# Reviewing a minibinder against 8-oxo-dGTP diphosphatase

The binder covers a surface of strands, loops and a short helical stretch on 8-oxo-dGTP diphosphatase from Planctomycetota, where charged side chains border a hydrophobic patch.

Target sequence: MESGNGPNHSNVKQIGVAIVRHGTKVLVGVRGEGVPLAGYAEFPGGKCEPGESPEECAIRECREESGLEVVPLRSLLTESHDYPHGMVELHFWLCEPLHPDQIQPRQQNFFWIEMSDLSRWRFPEGNLRVVEILTRLNEDETN

Starting 74-residue minibinder: QSEAMQEVDAAAYRVAEAMAEVMILEDKLSGDPELAEKAEEIFERLRAKSDQLYEIYDELEEEEEERERRRQQQ

The two are predicted to dock like this:
């Protein structure tokens, strides 16, 4: 759906990110070779394909990168970032495993960590707000 | 990025994989606080080495930028 006064939204790169939760743990990966910030932690995600919603994108990227099938629960955060090459909009979707008894990721660089351990890892700047949200969710559920 | 920077990236990635494995070990040892503390210490030492690798990467990147600036002044 376009805005009421123009087509400007088509110029913003849409990124879908899966925040996959199982109990007190969240799925994270280690950023690999050939991308900036090798060795940093990250969440599954990537660019939306034409005609793909950010929700659909997060699910697809999670399957492609970690091998894990997930179901979306709700949007946690949407942020826009202005880069020299254009605007980027990050959509962070809270998800859970489709099969809670089969949660082992199929890729070595993805693993489950306690949400309380997120602060022990370096995250790219674009992930810092969602990490903060996850910390608050964990605190609320353990009080 | 140069070959040296690529090797630093590869090393940083492998250290981060080790950090992940040690964190998994730490979780499995949660019923034994003394062993869990040892695993935590190993994790922290790996993180410190990762920081040193990022320092090397930053220095290589600065050298590349300086070389480019000198080329543009000619």
């Amino acid at each position: 759906m376009e805005s009421g006064n123009g087509p400007n939204h088509s110029n913003v790169k849409q990124i879908g990110v899966a925040i996959v939760r199982h109990g007190t743990k969240v799925l994270v990966g280690v950023r690999g070779e050939g991308v900036p910030l090798a060795g940093y932690a990250e969440f599954p995600g990537g660019k939306c394909e034409p005609g793909e919603s950010p929700e659909e994108c997060a699910i697809r990227e999670c399957r492609e990168e970690s091998g894990l099938e997930v179901v979306p629960l709700r949007s946690l955060l949407t942020e826009s970032h202005d880069y020299p090459h254009g605007m980027v909009e990050l959509h962070f979707w809270l998800c859970e495993p489709l099969h809670p008894d089969q949660i082992q990721p199929r890729q070595q660089n993805f693993f489950w960590i306690e949400m309380s351990d997120l602060s022990r890892w370096r995250f790219p700047e674009g992930n810092l707000r969602v990490v903060e949200i996850l910390t608050r969710l964990n605190e609320d559920e353990t009080n | 990025q140069s070959e040296a920077m690529q090797e630093v990236d590869a090393a940083a990635y492998r250290v981060a994989e080790a950090m992940a494995e040690v964190m998994i070990l730490e979780d499995k040892l949660s019923g034994d606080p003394e062993l869990a503390e040892k695993a935590e210490e190993i994790f922290e030492r790996l993180r410190a080495k990762s920081d040193q690798l990022y320092e090397i990467y930053d220095e290589l990147e600065e050298e590349e930028e300086e070389r480019e600036r000198r080329r543009q002044q000619q």

All structures and outcomes here are computational predictions, not measurements.

The target's patch includes Val30, Phe111, Ile113 and Trp121. Around it lie Lys25, Arg120, Arg122 and a glycine-rich stretch from Gly32 to Gly39. The binder meets this surface with positions 9 to 27 of its first helix and 40 to 54 of its second.

## Tyrosine at 16, lysine at 23

With tyrosine in place of Ala16 and lysine in place of Met23, predicted affinity falls far below that of the start, and no reliable binding pose emerges. Ala16 originally rests on target Gly39, and Met23 on target Ile113, Asp117, Arg120 and Trp121. A ring may crowd the first site, while lysine brings positive charge to a partly hydrophobic one.

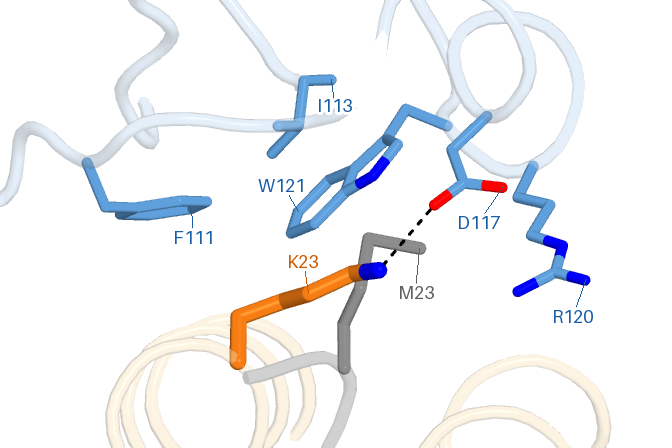
Lysine (orange) in place of Met23 (gray), with target Phe111, Ile113, Asp117, Arg120 and Trp121 (blue). These views use one predicted model apiece and draw its polar contacts as dashes; the discussion ignores those that don't recur across predictions.

## Valine at 16 and 24

Given valine in place of both Ala16 and Ile24, the binder is expected to bind much less readily. It cannot be placed with confidence. Ile24 only grazes target Phe111, so a branched side chain against target Gly39 is the likelier problem.

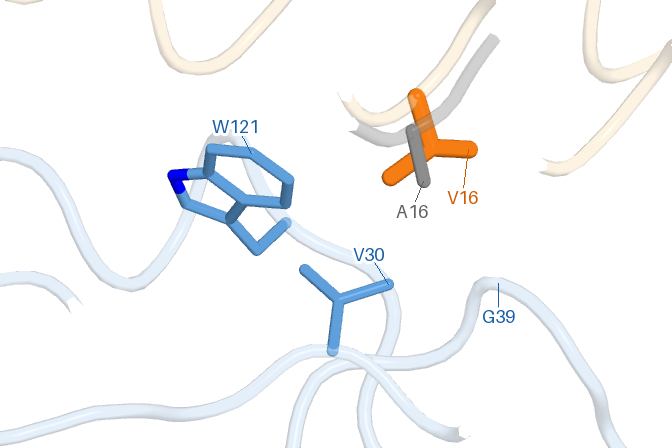
Valine in place of Ala16, with target Val30, Gly39 and Trp121.

## Lysine at 26, serine at 44, valine at 51

For lysine in place of Glu26, serine in place of Glu44 and valine in place of Asp51, the prediction is a large loss of affinity. The salt bridges from Glu26 to target Arg120 and from Asp51 to target Arg122 disappear, and binder Ala20 and Met23 lose some packing. Target Arg120 gains a hydrogen bond from Ser44 and a salt bridge from binder Glu40, apparently too little compensation.

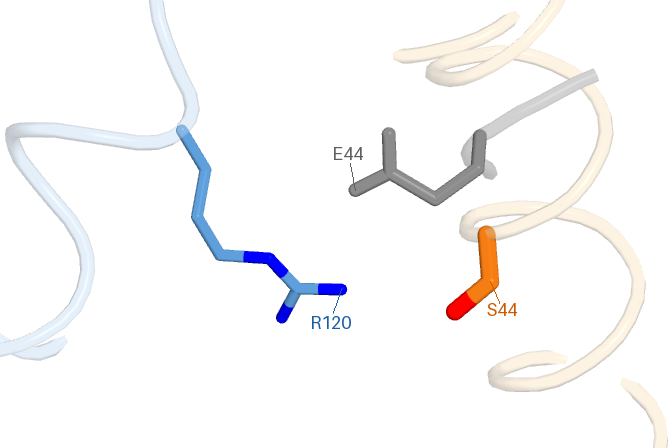
Serine in place of Glu44, with target Arg120.

## Serine at 10, proline at 20

With serine in place of Ala10 and proline in place of Ala20, the modelled hold on the target loosens sharply. The contacts do not explain this: Ser10 gains a hydrogen bond to target Glu33, and Pro20 adds target Val30 while keeping Phe111 and Trp121. Proline, which lacks a backbone NH, may destabilize the first helix.

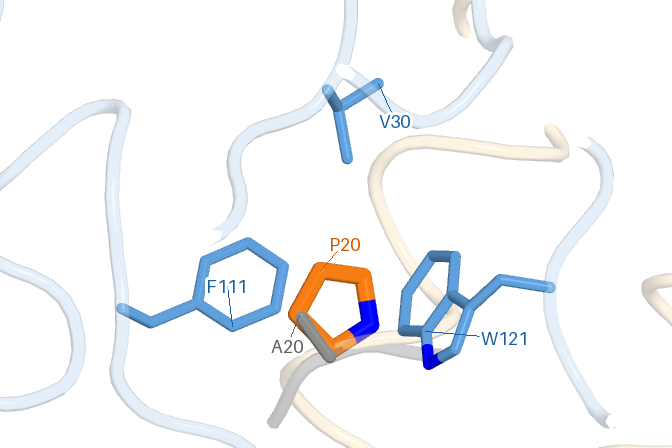
Proline in place of Ala20, with target Val30, Phe111 and Trp121.

## Glutamine at 19, serine at 27, aspartate at 40

Predicted affinity decreases steeply with glutamine in place of Met19, serine in place of Asp27 and aspartate in place of Glu40. The pose is uncertain, but polar glutamine may suit target Trp121 less well than methionine, and serine cannot reproduce Asp27's salt bridge to target Lys25.

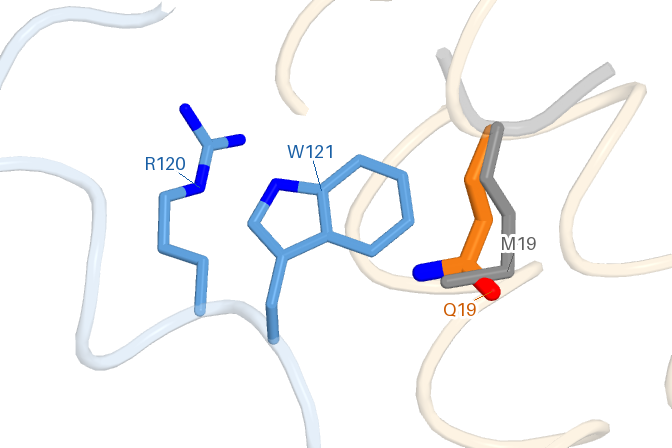
Glutamine in place of Met19, with target Arg120 and Trp121.

## Glutamate at 9, methionine at 16, lysine at 20

Carrying glutamate in place of Asp9, methionine in place of Ala16 and lysine in place of Ala20, the binder is predicted to bind less readily. Met16 extends its packing to target Tyr40 and Trp121, while Lys20 trades target Trp121 for a hydrogen bond to the target's Gln108 backbone. However, position 9 leaves target Ala38 and binder Asp27 loses target Lys25, suggesting that the longer side chains shift the helix.

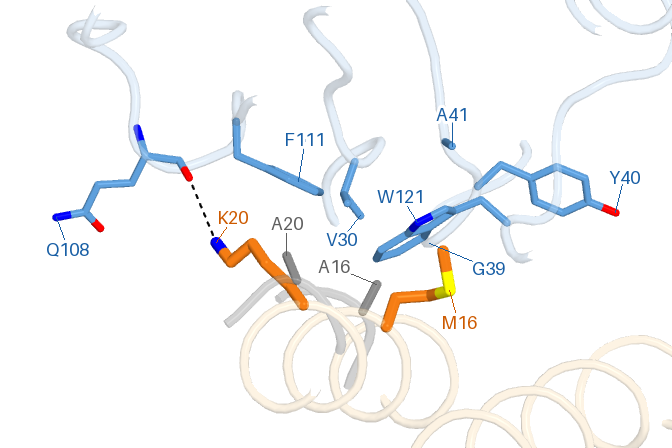
Methionine in place of Ala16 and lysine in place of Ala20, with target Gly39, Tyr40, Gln108, Phe111 and Trp121.

## Arginine at 10, aspartate at 13

For arginine in place of Ala10 and aspartate in place of Tyr13, the computed outcome is a large loss of affinity, with no dependable pose. Tyr13 originally lies along target Val30 to Glu33, and Ala10 brushes that glutamate. Aspartate could be repelled there, or arginine may be too bulky.

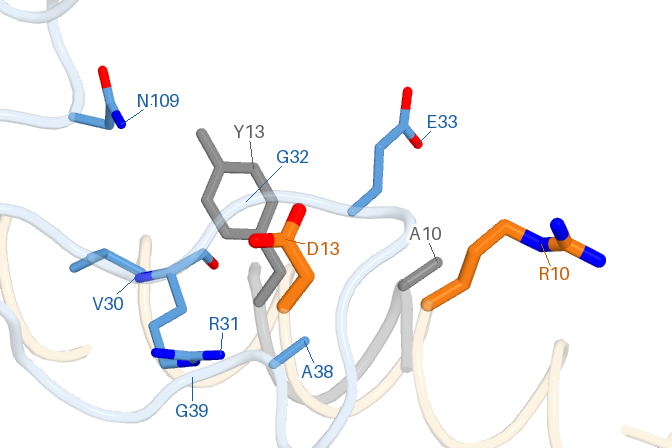
Aspartate in place of Tyr13 and arginine in place of Ala10, with target Val30, Arg31, Gly32 and Glu33.

## Glycine at 16, valine at 20, histidine at 23

With glycine in place of Ala16, valine in place of Ala20 and histidine in place of Met23, the predicted hold loosens greatly, and the binder's placement becomes unclear. Packing on target Gly39, Phe111, Ile113 and Trp121 is at stake all at once. Valine and histidine may fit the patch poorly, but no single cause is isolated.

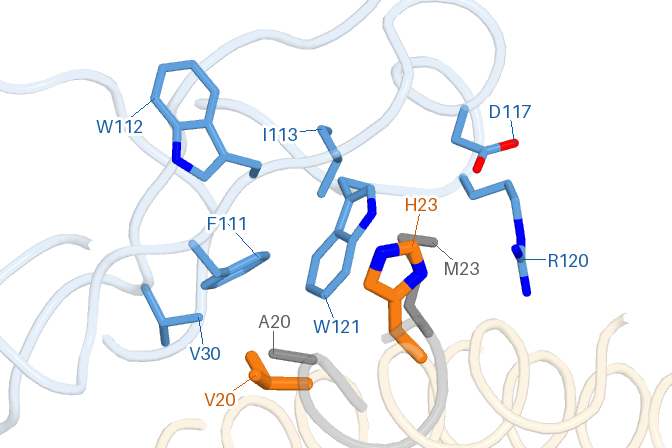
Histidine in place of Met23 and valine in place of Ala20, with target Phe111, Ile113 and Trp121.

## Serine at 27, leucine at 43

Serine in place of Asp27 and leucine in place of Phe43 greatly decrease predicted affinity. No convincing complex emerges. The variant removes the acid paired with target Lys25 and the ring lying against target Arg120 and Trp121, and either loss could matter.

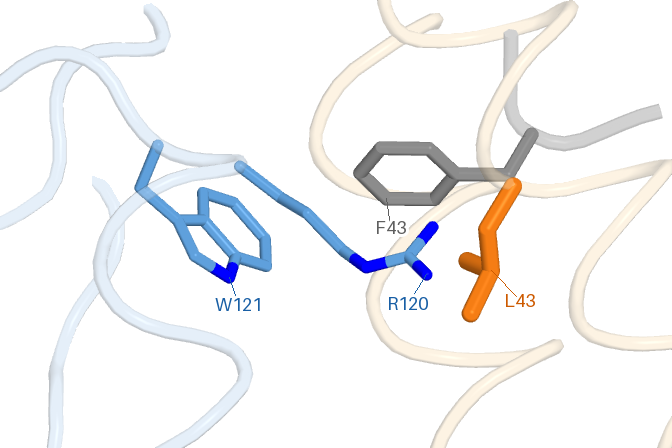
Leucine in place of Phe43, with target Arg120 and Trp121.

## Proline at 20, serine at 43, tyrosine at 47

Given proline in place of Ala20, serine in place of Phe43 and tyrosine in place of Arg47, the binder is expected to bind far less readily. Its pose is unresolved. Arg47 only skims target Ser119 and Arg120 at this stage, so helix disruption by proline and the missing Phe43 ring are plausible causes.

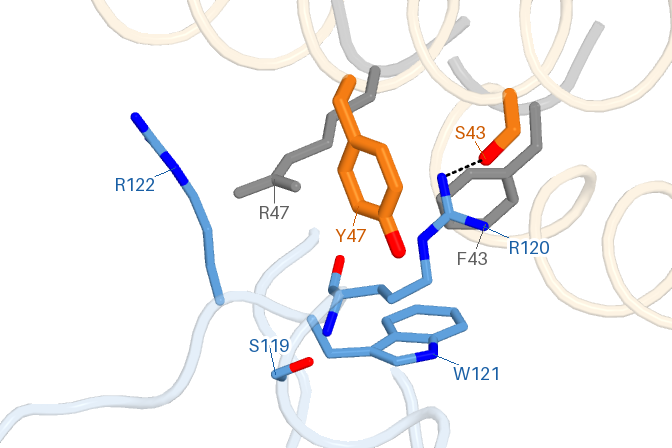
Tyrosine in place of Arg47 and serine in place of Phe43, with target Ser119, Arg120 and Trp121.

## Arginine at 20, aspartate at 40, phenylalanine at 54

For arginine in place of Ala20, aspartate in place of Glu40 and phenylalanine in place of Tyr54, the prediction is a gain of affinity. This variant replaces the start as the running best.

Arg20 keeps target Phe111, leaves Trp121 and hydrogen-bonds to the target's Gln108 backbone. Asp40 turns a marginal contact with target Arg120 into a salt bridge. Phe54 still lies against target Tyr40 and Arg122, though without a hydroxyl it loses the hydrogen bond to target Ala38. Elsewhere, binder Met23 leaves target Arg120, and binder Arg47 reaches the target's Ser119 backbone despite nearing Arg120's like charge. The new polar contacts may together outweigh these costs.

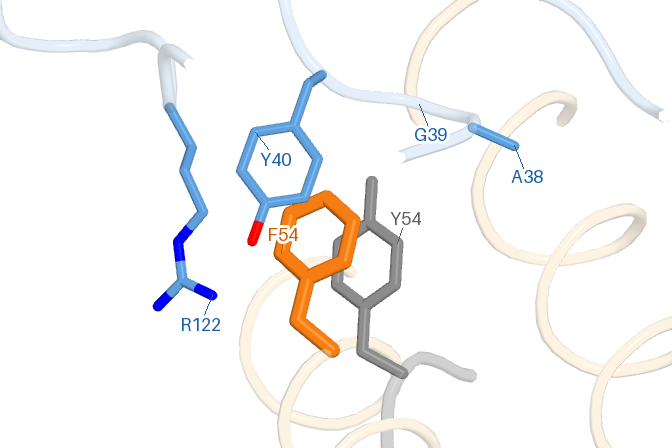
Phenylalanine in place of Tyr54, with target Ala38, Gly39, Tyr40 and Arg122.

## Isoleucine at 16, phenylalanine at 23

With isoleucine in place of Ala16 and phenylalanine in place of Met23, the modelled hold is far looser than in the running best, and no pose is trustworthy. Isoleucine may crowd target Val30 and Gly39, where alanine fits. A rigid ring may also follow target Ile113 and Trp121 less closely than flexible methionine.

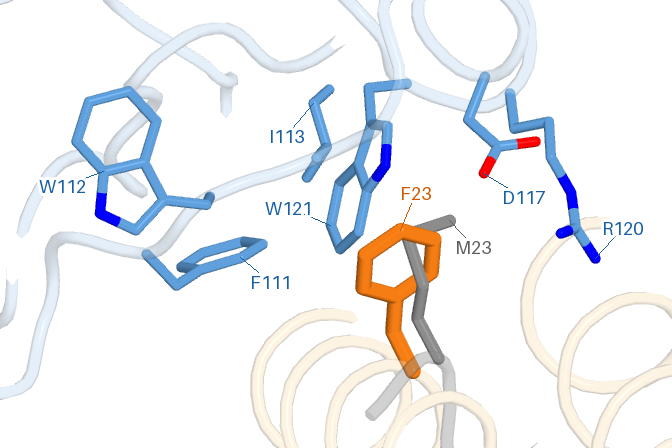
Phenylalanine in place of Met23, with target Ile113, Asp117 and Trp121.

## Phenylalanine at 13, lysine at 14, leucine at 16

Predicted affinity drops sharply with phenylalanine in place of Tyr13, lysine in place of Arg14 and leucine in place of Ala16. The binding geometry is uncertain. The first two substitutions, near target Glu33, are conservative, so suspicion falls on leucine's bulk against target Val30 and Gly39.

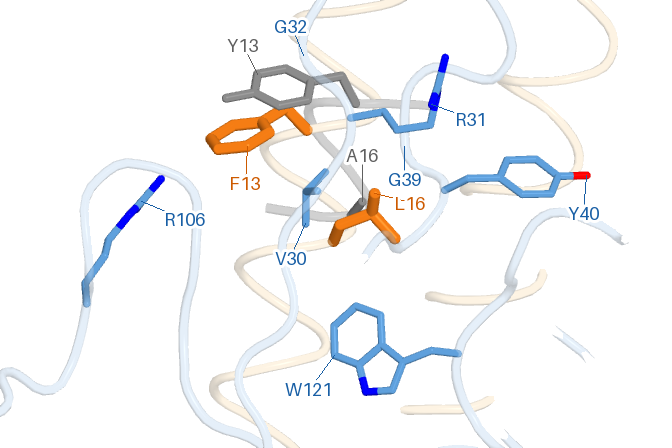
Phenylalanine in place of Tyr13 and leucine in place of Ala16, with target Val30, Arg31, Gly32 and Gly39.

## Isoleucine at 19, tryptophan at 40 and 47

Carrying isoleucine in place of Met19 and tryptophan in place of both Asp40 and Arg47, the binder is predicted to bind much less readily, with no well-defined pose. Two bulky rings replace the side chains that bond to target Arg120 and Ser119. Branched isoleucine may also miss methionine's fit against target Trp121.

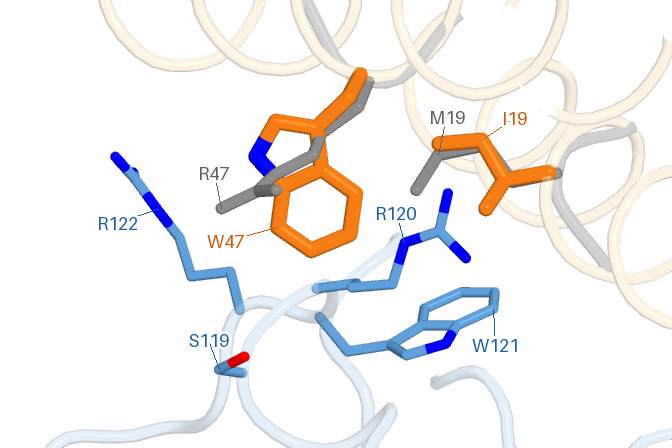
Tryptophan in place of Arg47 and isoleucine in place of Met19, overlaid on the earlier design's pose, with target Ser119, Arg120 and Trp121.

## Glycine at 16, glutamate at 51

For glycine in place of Ala16 and glutamate in place of Asp51, the computed outcome is a gain of affinity, and both substitutions enter the running best. Asp51 has drifted to the edge of contact with target Arg122, and the longer glutamate restores the salt bridge. Gly16 only brushes target Val30, Gly39 and Trp121, perhaps letting the helices settle. Binder Met23 regains target Arg120, and binder Arg47 adds a hydrogen bond to that residue's backbone. Either substitution could account for the gain.

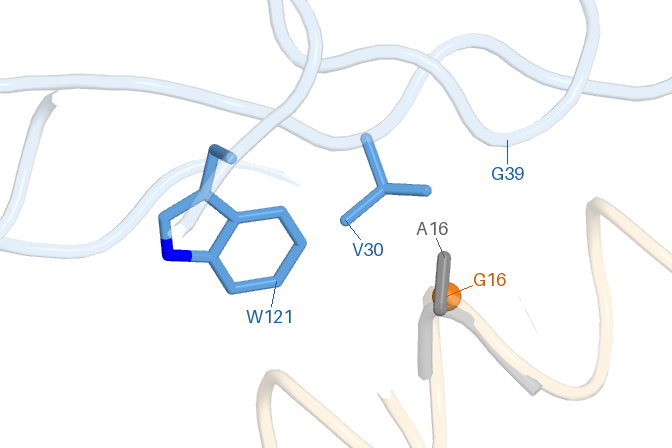
Glycine in place of Ala16, with target Val30, Gly39 and Trp121.

## Leucine at 12, tyrosine at 44

With leucine in place of Ala12 and tyrosine in place of Glu44, the predicted hold loosens greatly. Leucine, like alanine, merely grazes target Ala38 and Gly39. Glu44 by now forms a salt bridge with target Arg120, which tyrosine replaces with packing alone. Binder Met23, Arg47 and Phe54 also lose contacts with target Asp117, Ser119 and Gly39 respectively, suggesting a wider shift.

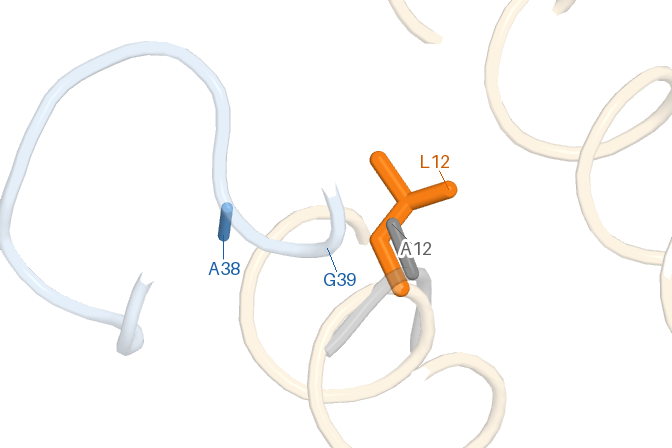
Leucine in place of Ala12, with target Ala38 and Gly39.

## Phenylalanine at 19, glutamine at 47

Phenylalanine in place of Met19 and glutamine in place of Arg47 leave predicted affinity far below the running best, and the pose in doubt. The ring may crowd target Trp121, while the shorter glutamine may not reach the backbone of target Ser119 and Arg120.

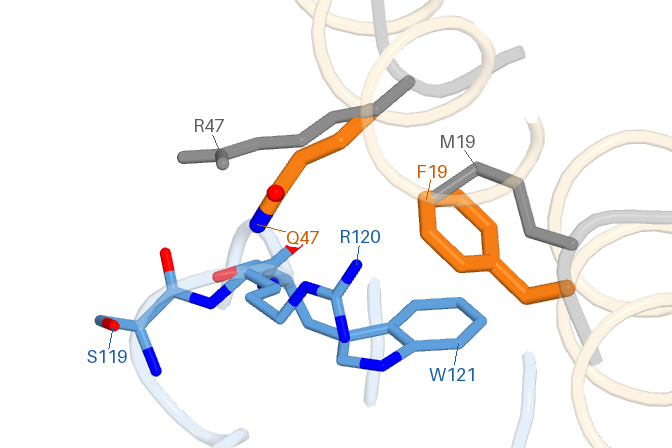
Glutamine in place of Arg47 and phenylalanine in place of Met19, overlaid on the earlier design's pose, with target Ser119, Arg120 and Trp121.

## Serine at 9, alanine at 13

Given serine in place of Asp9 and alanine in place of Tyr13, the binder is expected to bind more readily, and it becomes the running best. Contacts alone do not explain this, since they shrink. Position 9 goes from resting on target Ala38 to skimming it and Gly34, while position 13 keeps target Gly32 and Glu33 but loses Val30 and Arg31. Less bulk or less negative charge may suit this acidic target loop.

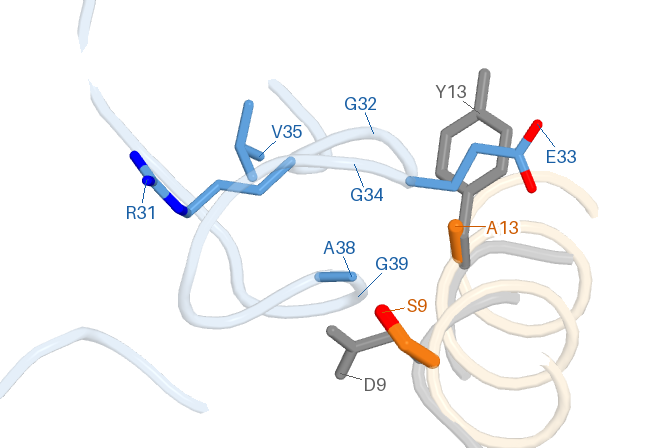
Alanine in place of Tyr13 and serine in place of Asp9, with target Gly32, Glu33, Gly34 and Ala38.

## Glycine at 10, alanine at 26, tyrosine at 47

For glycine in place of Ala10, alanine in place of Glu26 and tyrosine in place of Arg47, the prediction is a loss of affinity, so the running best stands. Gly10 gives up most of alanine's contact with target Glu33, and Ala26 loses the salt bridge to target Arg120. Tyr47 still lies against that arginine but drops both backbone hydrogen bonds. Packing seems a poor replacement for polar contacts here.

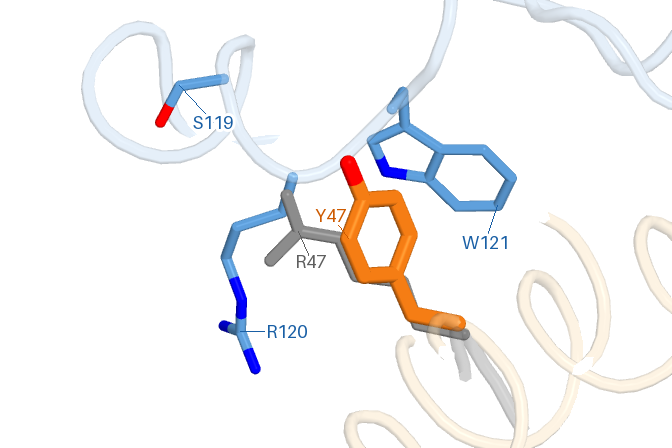
Tyrosine in place of Arg47, with target Ser119, Arg120 and Trp121.

## The combined substitutions

The best design overall carries Ser9, Ala13, Gly16, Arg20, Asp40, Glu51 and Phe54. It is predicted to bind far better than the start, with a confidently modelled interface.

Its sequence: QSEAMQEVSAAAARVGEAMREVMILEDKLSGDPELAEKADEIFERLRAKSEQLFEIYDELEEEEEERERRRQQQ

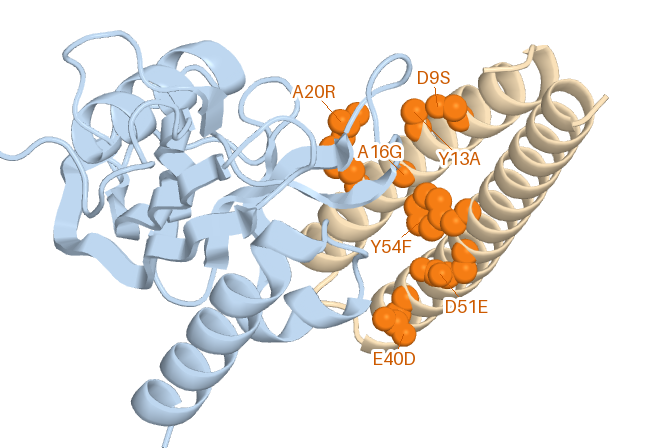
The whole final complex, with the target pale blue, the binder pale orange and side chains that differ from the start as orange spheres.

## What the predictions favor

Every variant combines substitutions, so preferences at single positions are inferences.

At the centre, the predictions favor flexible methionines at binder positions 19 and 23 and an aromatic Phe43 around target Trp121. Binder Arg20 lies against target Val30 and Phe111 in the best design, with binder Ile24 also on Phe111, while binder Phe54 covers target Gly39, Tyr40 and Arg122.

Around that core they favor acids: Glu26, Asp40 and Glu44 for target Arg120, Glu51 for target Arg122, and Asp27 for target Lys25. Binder Arg47 donates hydrogen bonds to the backbone of target Ser119 and Arg120, and binder Arg14 pairs with target Glu33.

Facing the target's glycine-rich stretch, they favor small residues at binder positions 9, 10, 13 and 16. They disfavor variants that put anything larger than alanine at 16, introduce proline into the first helix, replace Met19, Met23, Phe43 or Arg47, or remove the acids facing the target's basic rim.